The target was nuclear transport factor 2 from Euplotidae.

Target sequence: MSDFQTVGEQFCEHYYKTISENRDDLAQLYTEDSMMTYEGDPIKGGAAIMEKLNGLPKISHKVITFDAQPSVGDGIVCMIGGDLIIEGNENPVKFAQTFHLQKGGDFGYYCLNDMFRLNYG

Starting antibody Fv: VH: DVQLQESGPGLVKPSQSLSLTCTVTGYSVTPFTAYNWIRQFPGNKLEWMGYIDYDGDTHYNPSLKSRISITRDTSKNQFFLQLNSVTTEDTATYYCAIKDLSHDYWGQGTLVTVSA VL: DIVLTQSPTIMSVSPGEKVTLTCSASSSSSRARMYWYQQKPGSSPKVWIYSTSYLASGVPARFSGSGSGTSYSLTISSMEAEDAASYFCLQTNLFTRTFGGGTKLELK

This is the structural model for those sequences.
Amino acid sequence: MSDFQTVGEQFCEHYYKTISENRDDLAQLYTEDSMMTYEGDPIKGGAAIMEKLNGLPKISHKVITFDAQPSVGDGIVCMIGGDLIIEGNENPVKFAQTFHLQKGGDFGYYCLNDMFRLNYG
Amino acid sequence: DVQLQESGPGLVKPSQSLSLTCTVTGYSVTPFTAYNWIRQFPGNKLEWMGYIDYDGDTHYNPSLKSRISITRDTSKNQFFLQLNSVTTEDTATYYCAIKDLSHDYWGQGTLVTVSA
Amino acid sequence: DIVLTQSPTIMSVSPGEKVTLTCSASSSSSRARMYWYQQKPGSSPKVWIYSTSYLASGVPARFSGSGSGTSYSLTISSMEAEDAASYFCLQTNLFTRTFGGGTKLELK
């Protein structure tokens, strides 16, 4: 059994660094079975997910809260709350994100589900 | 600088076991790391043999599943290949490789010859 | 079991010509990903294209990748001498990896 807390936290750290610094690398995280819901807009498949992500401006994330749980098939569910910072905008926006990580893929885990919401309050 | 170096005997007799070590330097382990063994036959054909992941879980090429074992020693930053019951058809250059989210690192390869 | 077919085994191309290398998979999976590797004599393989169409760091812009389902290709818009090498496709799945047989690309 993996340490789901440590794995989940390190995944999120890597994810948010990568989306800011080398976004194309995230293509290896998703499969055509993966699904993203971005602000309520459902997106199916790694190619479509990357198209969405590459359409976003330069962003960075500050994680404020993090929760993780083990799931079926040695998977990990992560729930993140924090601040999104958009390049050229000094005012952060609150966000929530959920990742569902599954065992397998090119480096031991991949992202099967990804749900992202801005929280305007 | 990340470096991977394969080491082990270059000559193995048929029916014996092939054992190789990959020594890794300059790499910081993450949960998103697969430690692979790949071999390349005379004639340049590549075969993925298997990987061990951060959690210690192993996944092998089905064609090798009965003969292969991949392990790691996290305290020494090393991972290992054992291939049992070798034949001359196992003569190849053996590579170790690390795949993570951002990188695909390969060693230089080591030739192992299986002959009577 | 997945078989990746790369044909022909050797391709000779004049400098400046467009090159298209193909890779056909015996079946497809929604969980599969396609990579391309370049290998020069005396060196280990290097990832060249990942996830079908993304160029690895340092790969010249004359290279591109495309494909879906069971049919994939690597294209060089204008052949250069340094592009002479062997090229291998790799399909990854959840727990398995399969290399194609490779195409040796030579200058004519």

Every structure and every effect on binding here was computed, not measured.

We began with heavy-chain A34V and light-chain Y54M, numbering each chain sequentially. Ala34 rested on target Phe107, and Tyr54 on target Asp24 and Ala27. The predicted outcome was a gain of affinity, making this mutant our incumbent, the design to beat. Valine kept Phe107, while methionine kept only Asp24. The larger valine may have suited the aromatic ring, but neither mutation was tested alone.

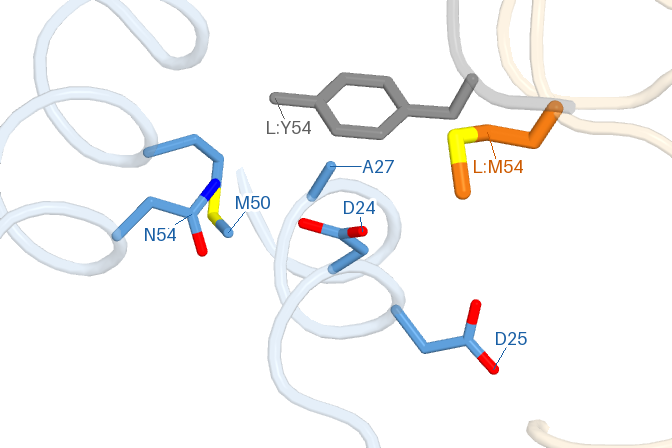
Light-chain Y54M beside target Asp24 and Ala27, with the old side chain gray, the new orange and target residues blue. In every panel, a dashed line is a polar contact in that particular model; the discussion ignores those that don't recur across predictions.

Light-chain S30R replaced a serine that hydrogen-bonded to target Asp33 and, backbone to backbone, to Glu32. Modelled affinity held steady, and the incumbent stayed. Arginine made a salt bridge with Asp33, perhaps merely trading one exposed polar contact for another, and approached the like charge of target Lys44.

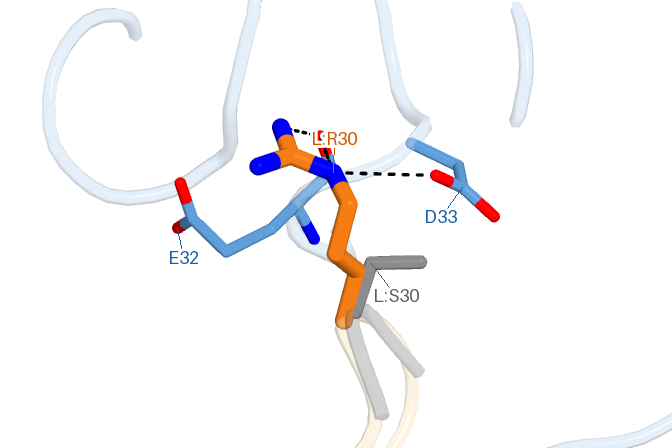
Light-chain S30R beside target Glu32 and Asp33.

Next came heavy-chain P31W with light-chain F95Q. The proline lay against target Thr6, Val7 and Gln10, the phenylalanine against target Lys103 and Gly104. Against the incumbent, this mutant was predicted to lose heavily on binding. Tryptophan gave up Thr6, and glutamine found no lasting partner. Bulk against the target helix, lost aromatic packing or both could have been responsible.

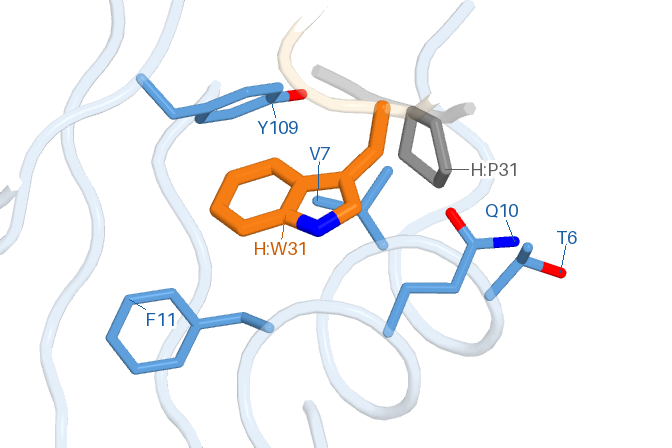
Heavy-chain P31W beside target Thr6, Val7 and Gln10.

Heavy-chain T30N changed a threonine that only grazed target Gln10. For this mutant, expected binding was on par with the incumbent's, so threonine stayed. Asparagine grazed the same residue, suggesting a peripheral position.

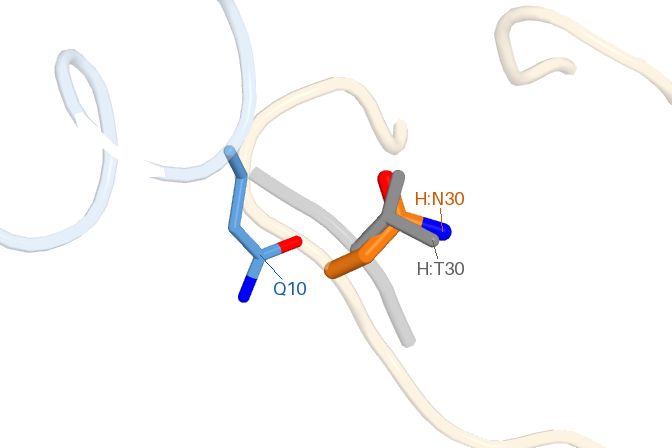
Heavy-chain T30N beside target Gln10.

Heavy-chain Y54F came with light-chain S51I. The tyrosine hydrogen-bonded to target Asp3, and the serine brushed target Gln28. The resulting binder was modelled as about as tight as the incumbent, and was not kept. Phenylalanine lost the bond, while isoleucine packed against target Ala27 and Gln28. The effects may have cancelled, or both been small.

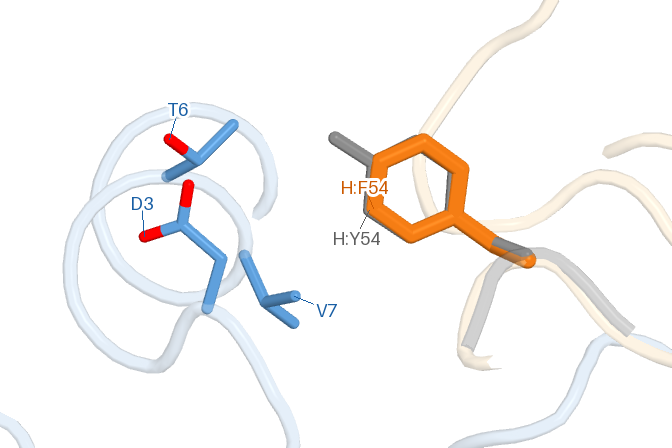
Heavy-chain Y54F beside target Asp3, Thr6 and Val7.

Heavy-chain L101N took us to CDR-H3, where leucine sat against target His14 and Phe107. Predicted binding went down. Asparagine still touched both and even hydrogen-bonded to His14, but that probably did not repay the cost of stripping water from an amide between those rings.

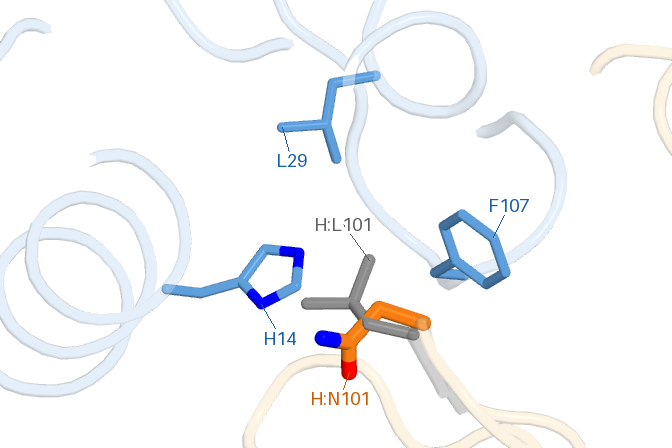
Heavy-chain L101N beside target His14, Leu29 and Phe107.

Light-chain S30A removed the hydroxyl that bonded to target Asp33. The prediction was essentially no change in affinity, and the incumbent stood. Alanine kept the backbone bond and packing with target Glu32, so the hydroxyl seemed dispensable.

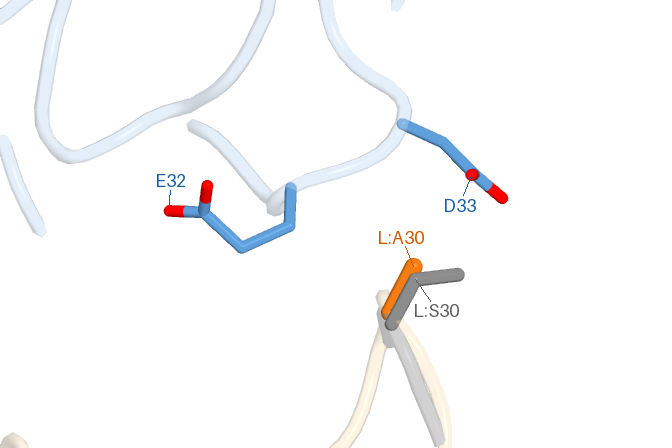
Light-chain S30A beside target Glu32 and Asp33.

Then came heavy-chain F32G/K99R/L101P with light-chain R33Y. Phe32 touched target Val7, Gln10, Phe11 and Tyr109; Lys99 and Leu101 shared target Phe107, the leucine also reaching His14. Light-chain Arg33 bonded to the target backbone at Ala27, Gln28 and Tyr30 and paired with Asp106. With these mutations, computed affinity fell sharply. No reliable bound arrangement emerged, leaving no contacts to interpret; plausibly, too many supports had gone at once.

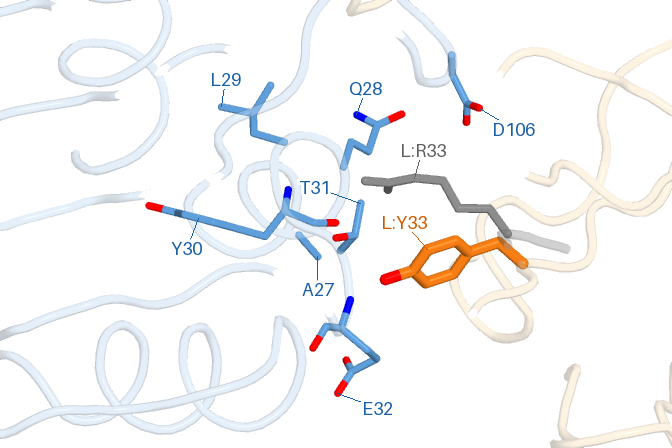
Light-chain R33Y, laid onto the earlier design's pose, beside target Gln28, Tyr30 and Asp106.

Heavy-chain L101F revisited the leucine against target His14 and Phe107. This mutant won on predicted binding and became the incumbent. Phenylalanine held both contacts and also reached target Leu29. Set beside the asparagine result, that suggested a hydrophobic pocket that leucine had left partly unfilled.

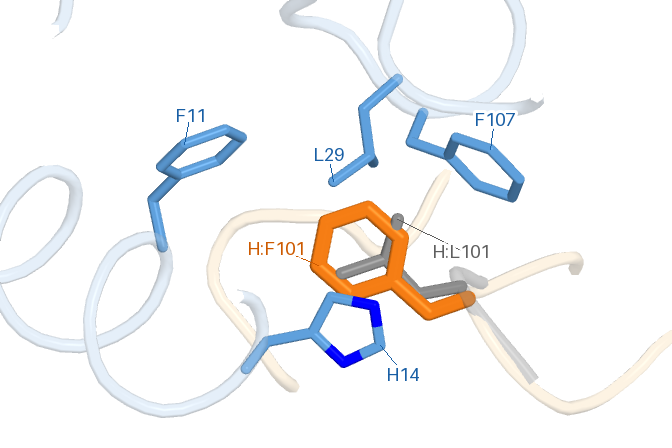
Heavy-chain L101F beside target His14, Leu29 and Phe107.

Light-chain S30R returned on this new background, where serine still contacted target Glu32 and Asp33. Expected binding was level with the incumbent's, and serine stayed. The salt bridge to Asp33 formed again, apparently worth no more than the hydrogen bond it replaced.

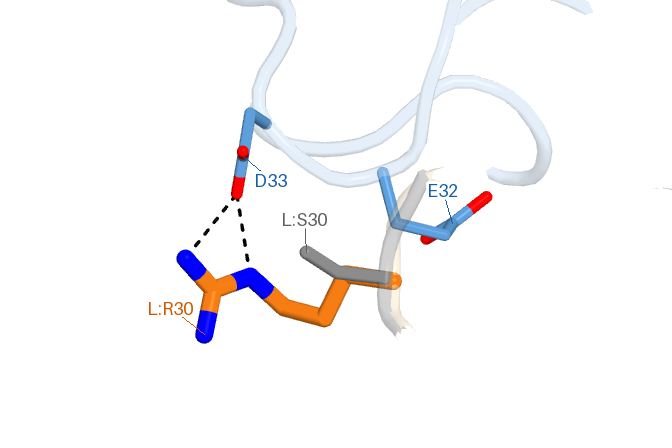
Light-chain S30R beside target Glu32 and Asp33.

The next mutant joined heavy-chain P31K/F32M to light-chain Y35G/F95H. Between them, Pro31 and Phe32 covered target Val7, Gln10, Phe11 and Tyr109. Light-chain Tyr35 hydrogen-bonded to target Asp106, and light-chain Phe95 lay on target Lys103 and Gly104. The result was predicted to be a far looser binder than the incumbent. Lysine and glycine made no lasting contact, methionine lost Gln10, and histidine lost Gly104. Thinner packing on both chains was the likely cause, though no mutation could be singled out.

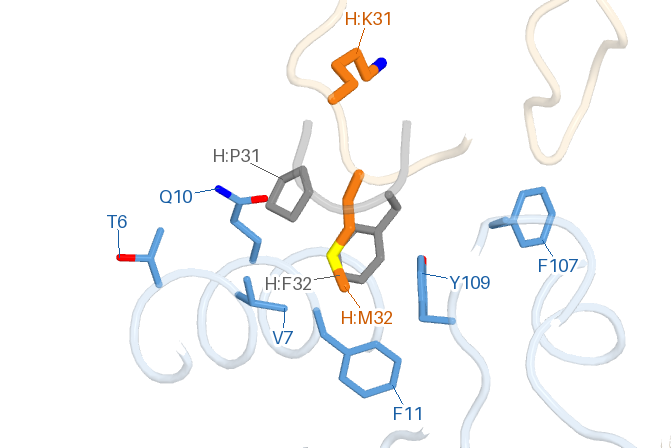
Heavy-chain P31K/F32M beside target Val7, Gln10, Phe11 and Tyr109.

Heavy-chain T58A/S102K came with light-chain S30R/R33Q. Neither heavy-chain residue had a steady partner. Light-chain Ser30 contacted target Glu32 and Asp33, while light-chain Arg33 held the target backbone at Gln28 and Tyr30 and paired with Asp106. Predicted binding went up, and all four mutations entered the incumbent. Only Arg30 among them engaged the target, keeping the Glu32 backbone bond and forming a salt bridge with Asp33. But notice its neighbour: light-chain Arg31 left Asp33 and bonded to the target backbone at Ala27 and Tyr30, largely taking over from the departed arginine. That handover may have helped, though the cause was not isolated.

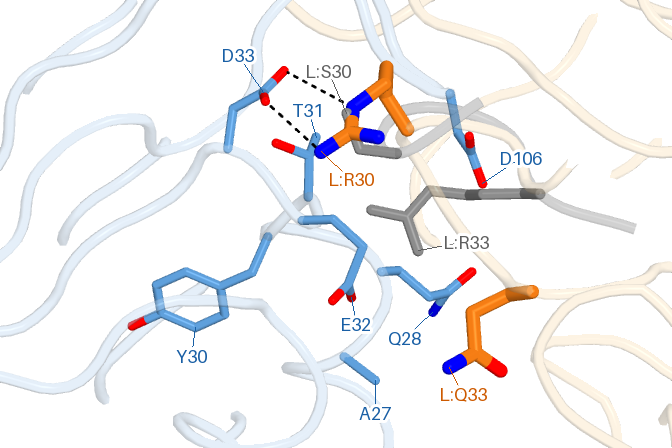
Light-chain S30R/R33Q beside target Gln28, Tyr30, Asp33 and Asp106.

Heavy-chain P31Y was paired with light-chain R97S. The proline touched target Val7 and Gln10; the arginine bonded to the target backbone at Gly105 and Asp106. The predicted outcome was a large loss of affinity. Tyrosine kept only Gln10, and serine, presumably too short, no longer held the loop. Either could have done the damage.

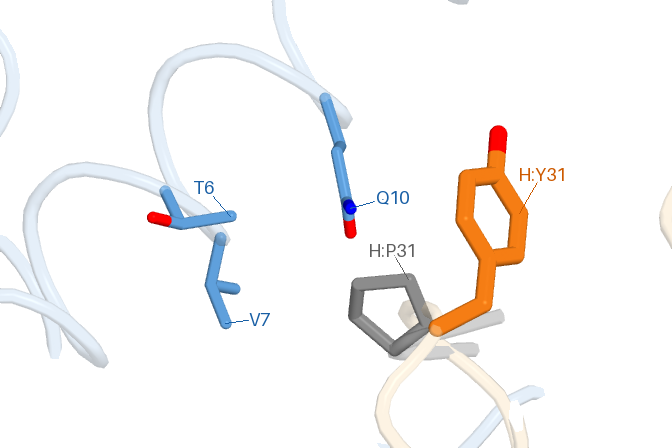
Heavy-chain P31Y beside target Thr6, Val7 and Gln10.

Heavy-chain P31D changed only that proline on target Val7 and Gln10. With this mutation, modelled affinity fell steeply. Aspartate scarcely reached Gln10, and heavy-chain Phe32 shifted from target Val7, Gln10 and Tyr109 to His14 and Leu29. A charged group probably suited this spot poorly and unsettled CDR-H1.

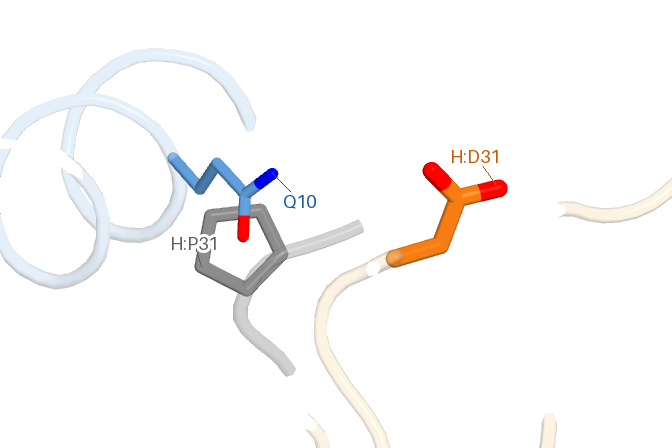
Heavy-chain P31D beside target Gln10, with the old binder laid onto the new pose.

Heavy-chain P31G/D55E replaced the same proline, plus an aspartate that touched target Ser2, bonded to Tyr109 and paired with Lys103. The mutant roughly tied on predicted binding, so the incumbent stayed. Glycine's backbone bonded to target Gln10; glutamate kept Ser2 and Tyr109 but traded Lys103 for the target's Asp3 backbone. Perhaps a small neutral residue was tolerated in place of proline, or the glutamate compensated.

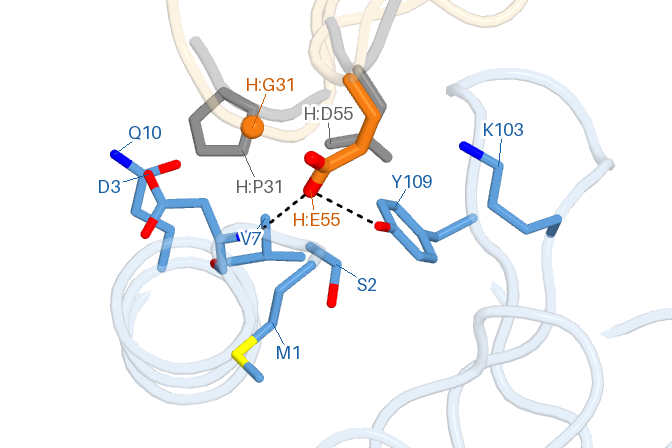
Heavy-chain P31G/D55E beside target Asp3, Gln10, Lys103 and Tyr109.

The best design therefore carried heavy-chain A34V/T58A/L101F/S102K and light-chain S30R/R33Q/Y54M. It was predicted to bind far better than the start, through a confidently modelled interface.

Final sequence: VH: DVQLQESGPGLVKPSQSLSLTCTVTGYSVTPFTVYNWIRQFPGNKLEWMGYIDYDGDAHYNPSLKSRISITRDTSKNQFFLQLNSVTTEDTATYYCAIKDFKHDYWGQGTLVTVSA VL: DIVLTQSPTIMSVSPGEKVTLTCSASSSSRRAQMYWYQQKPGSSPKVWIYSTSMLASGVPARFSGSGSGTSYSLTISSMEAEDAASYFCLQTNLFTRTFGGGTKLELK

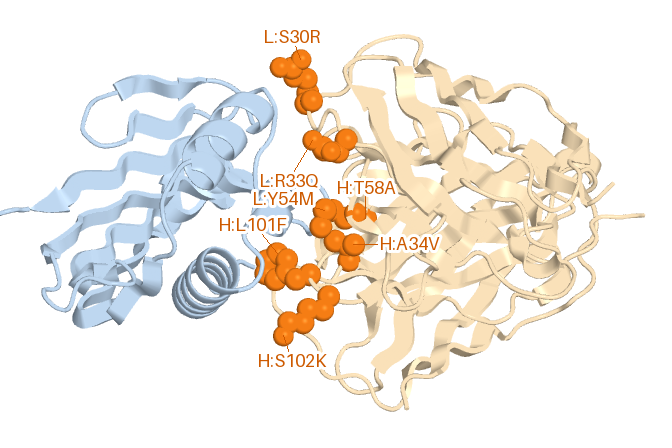
The final complex, with the target pale blue, the binder pale orange and side chains that differ from the start as orange spheres.

So what did this target want? The predictions favored hydrophobic heavy-chain side chains: most clearly Phe101 against target His14, Leu29 and Phe107, along with compact Pro31 and aromatic Phe32 on the helix bearing target Val7 and Gln10. The best design also surrounded target Lys103 with heavy-chain Asp53, Asp55 and Asp57. Its light chain held the target's Gly104 to Asp106 loop through hydrogen bonds from Tyr35, Thr92 and Arg97, a salt bridge from Arg31 and packing from Phe95. Light-chain position 30 was permissive.

The predictions argued against polar asparagine at heavy-chain 101 and acidic aspartate at heavy-chain 31. Less certainly, because those mutations came in groups, they also disfavored bulky residues at heavy-chain 31 and stripping the light-chain contacts from that loop. An added hydrogen bond or salt bridge did not, by itself, promise better predicted binding.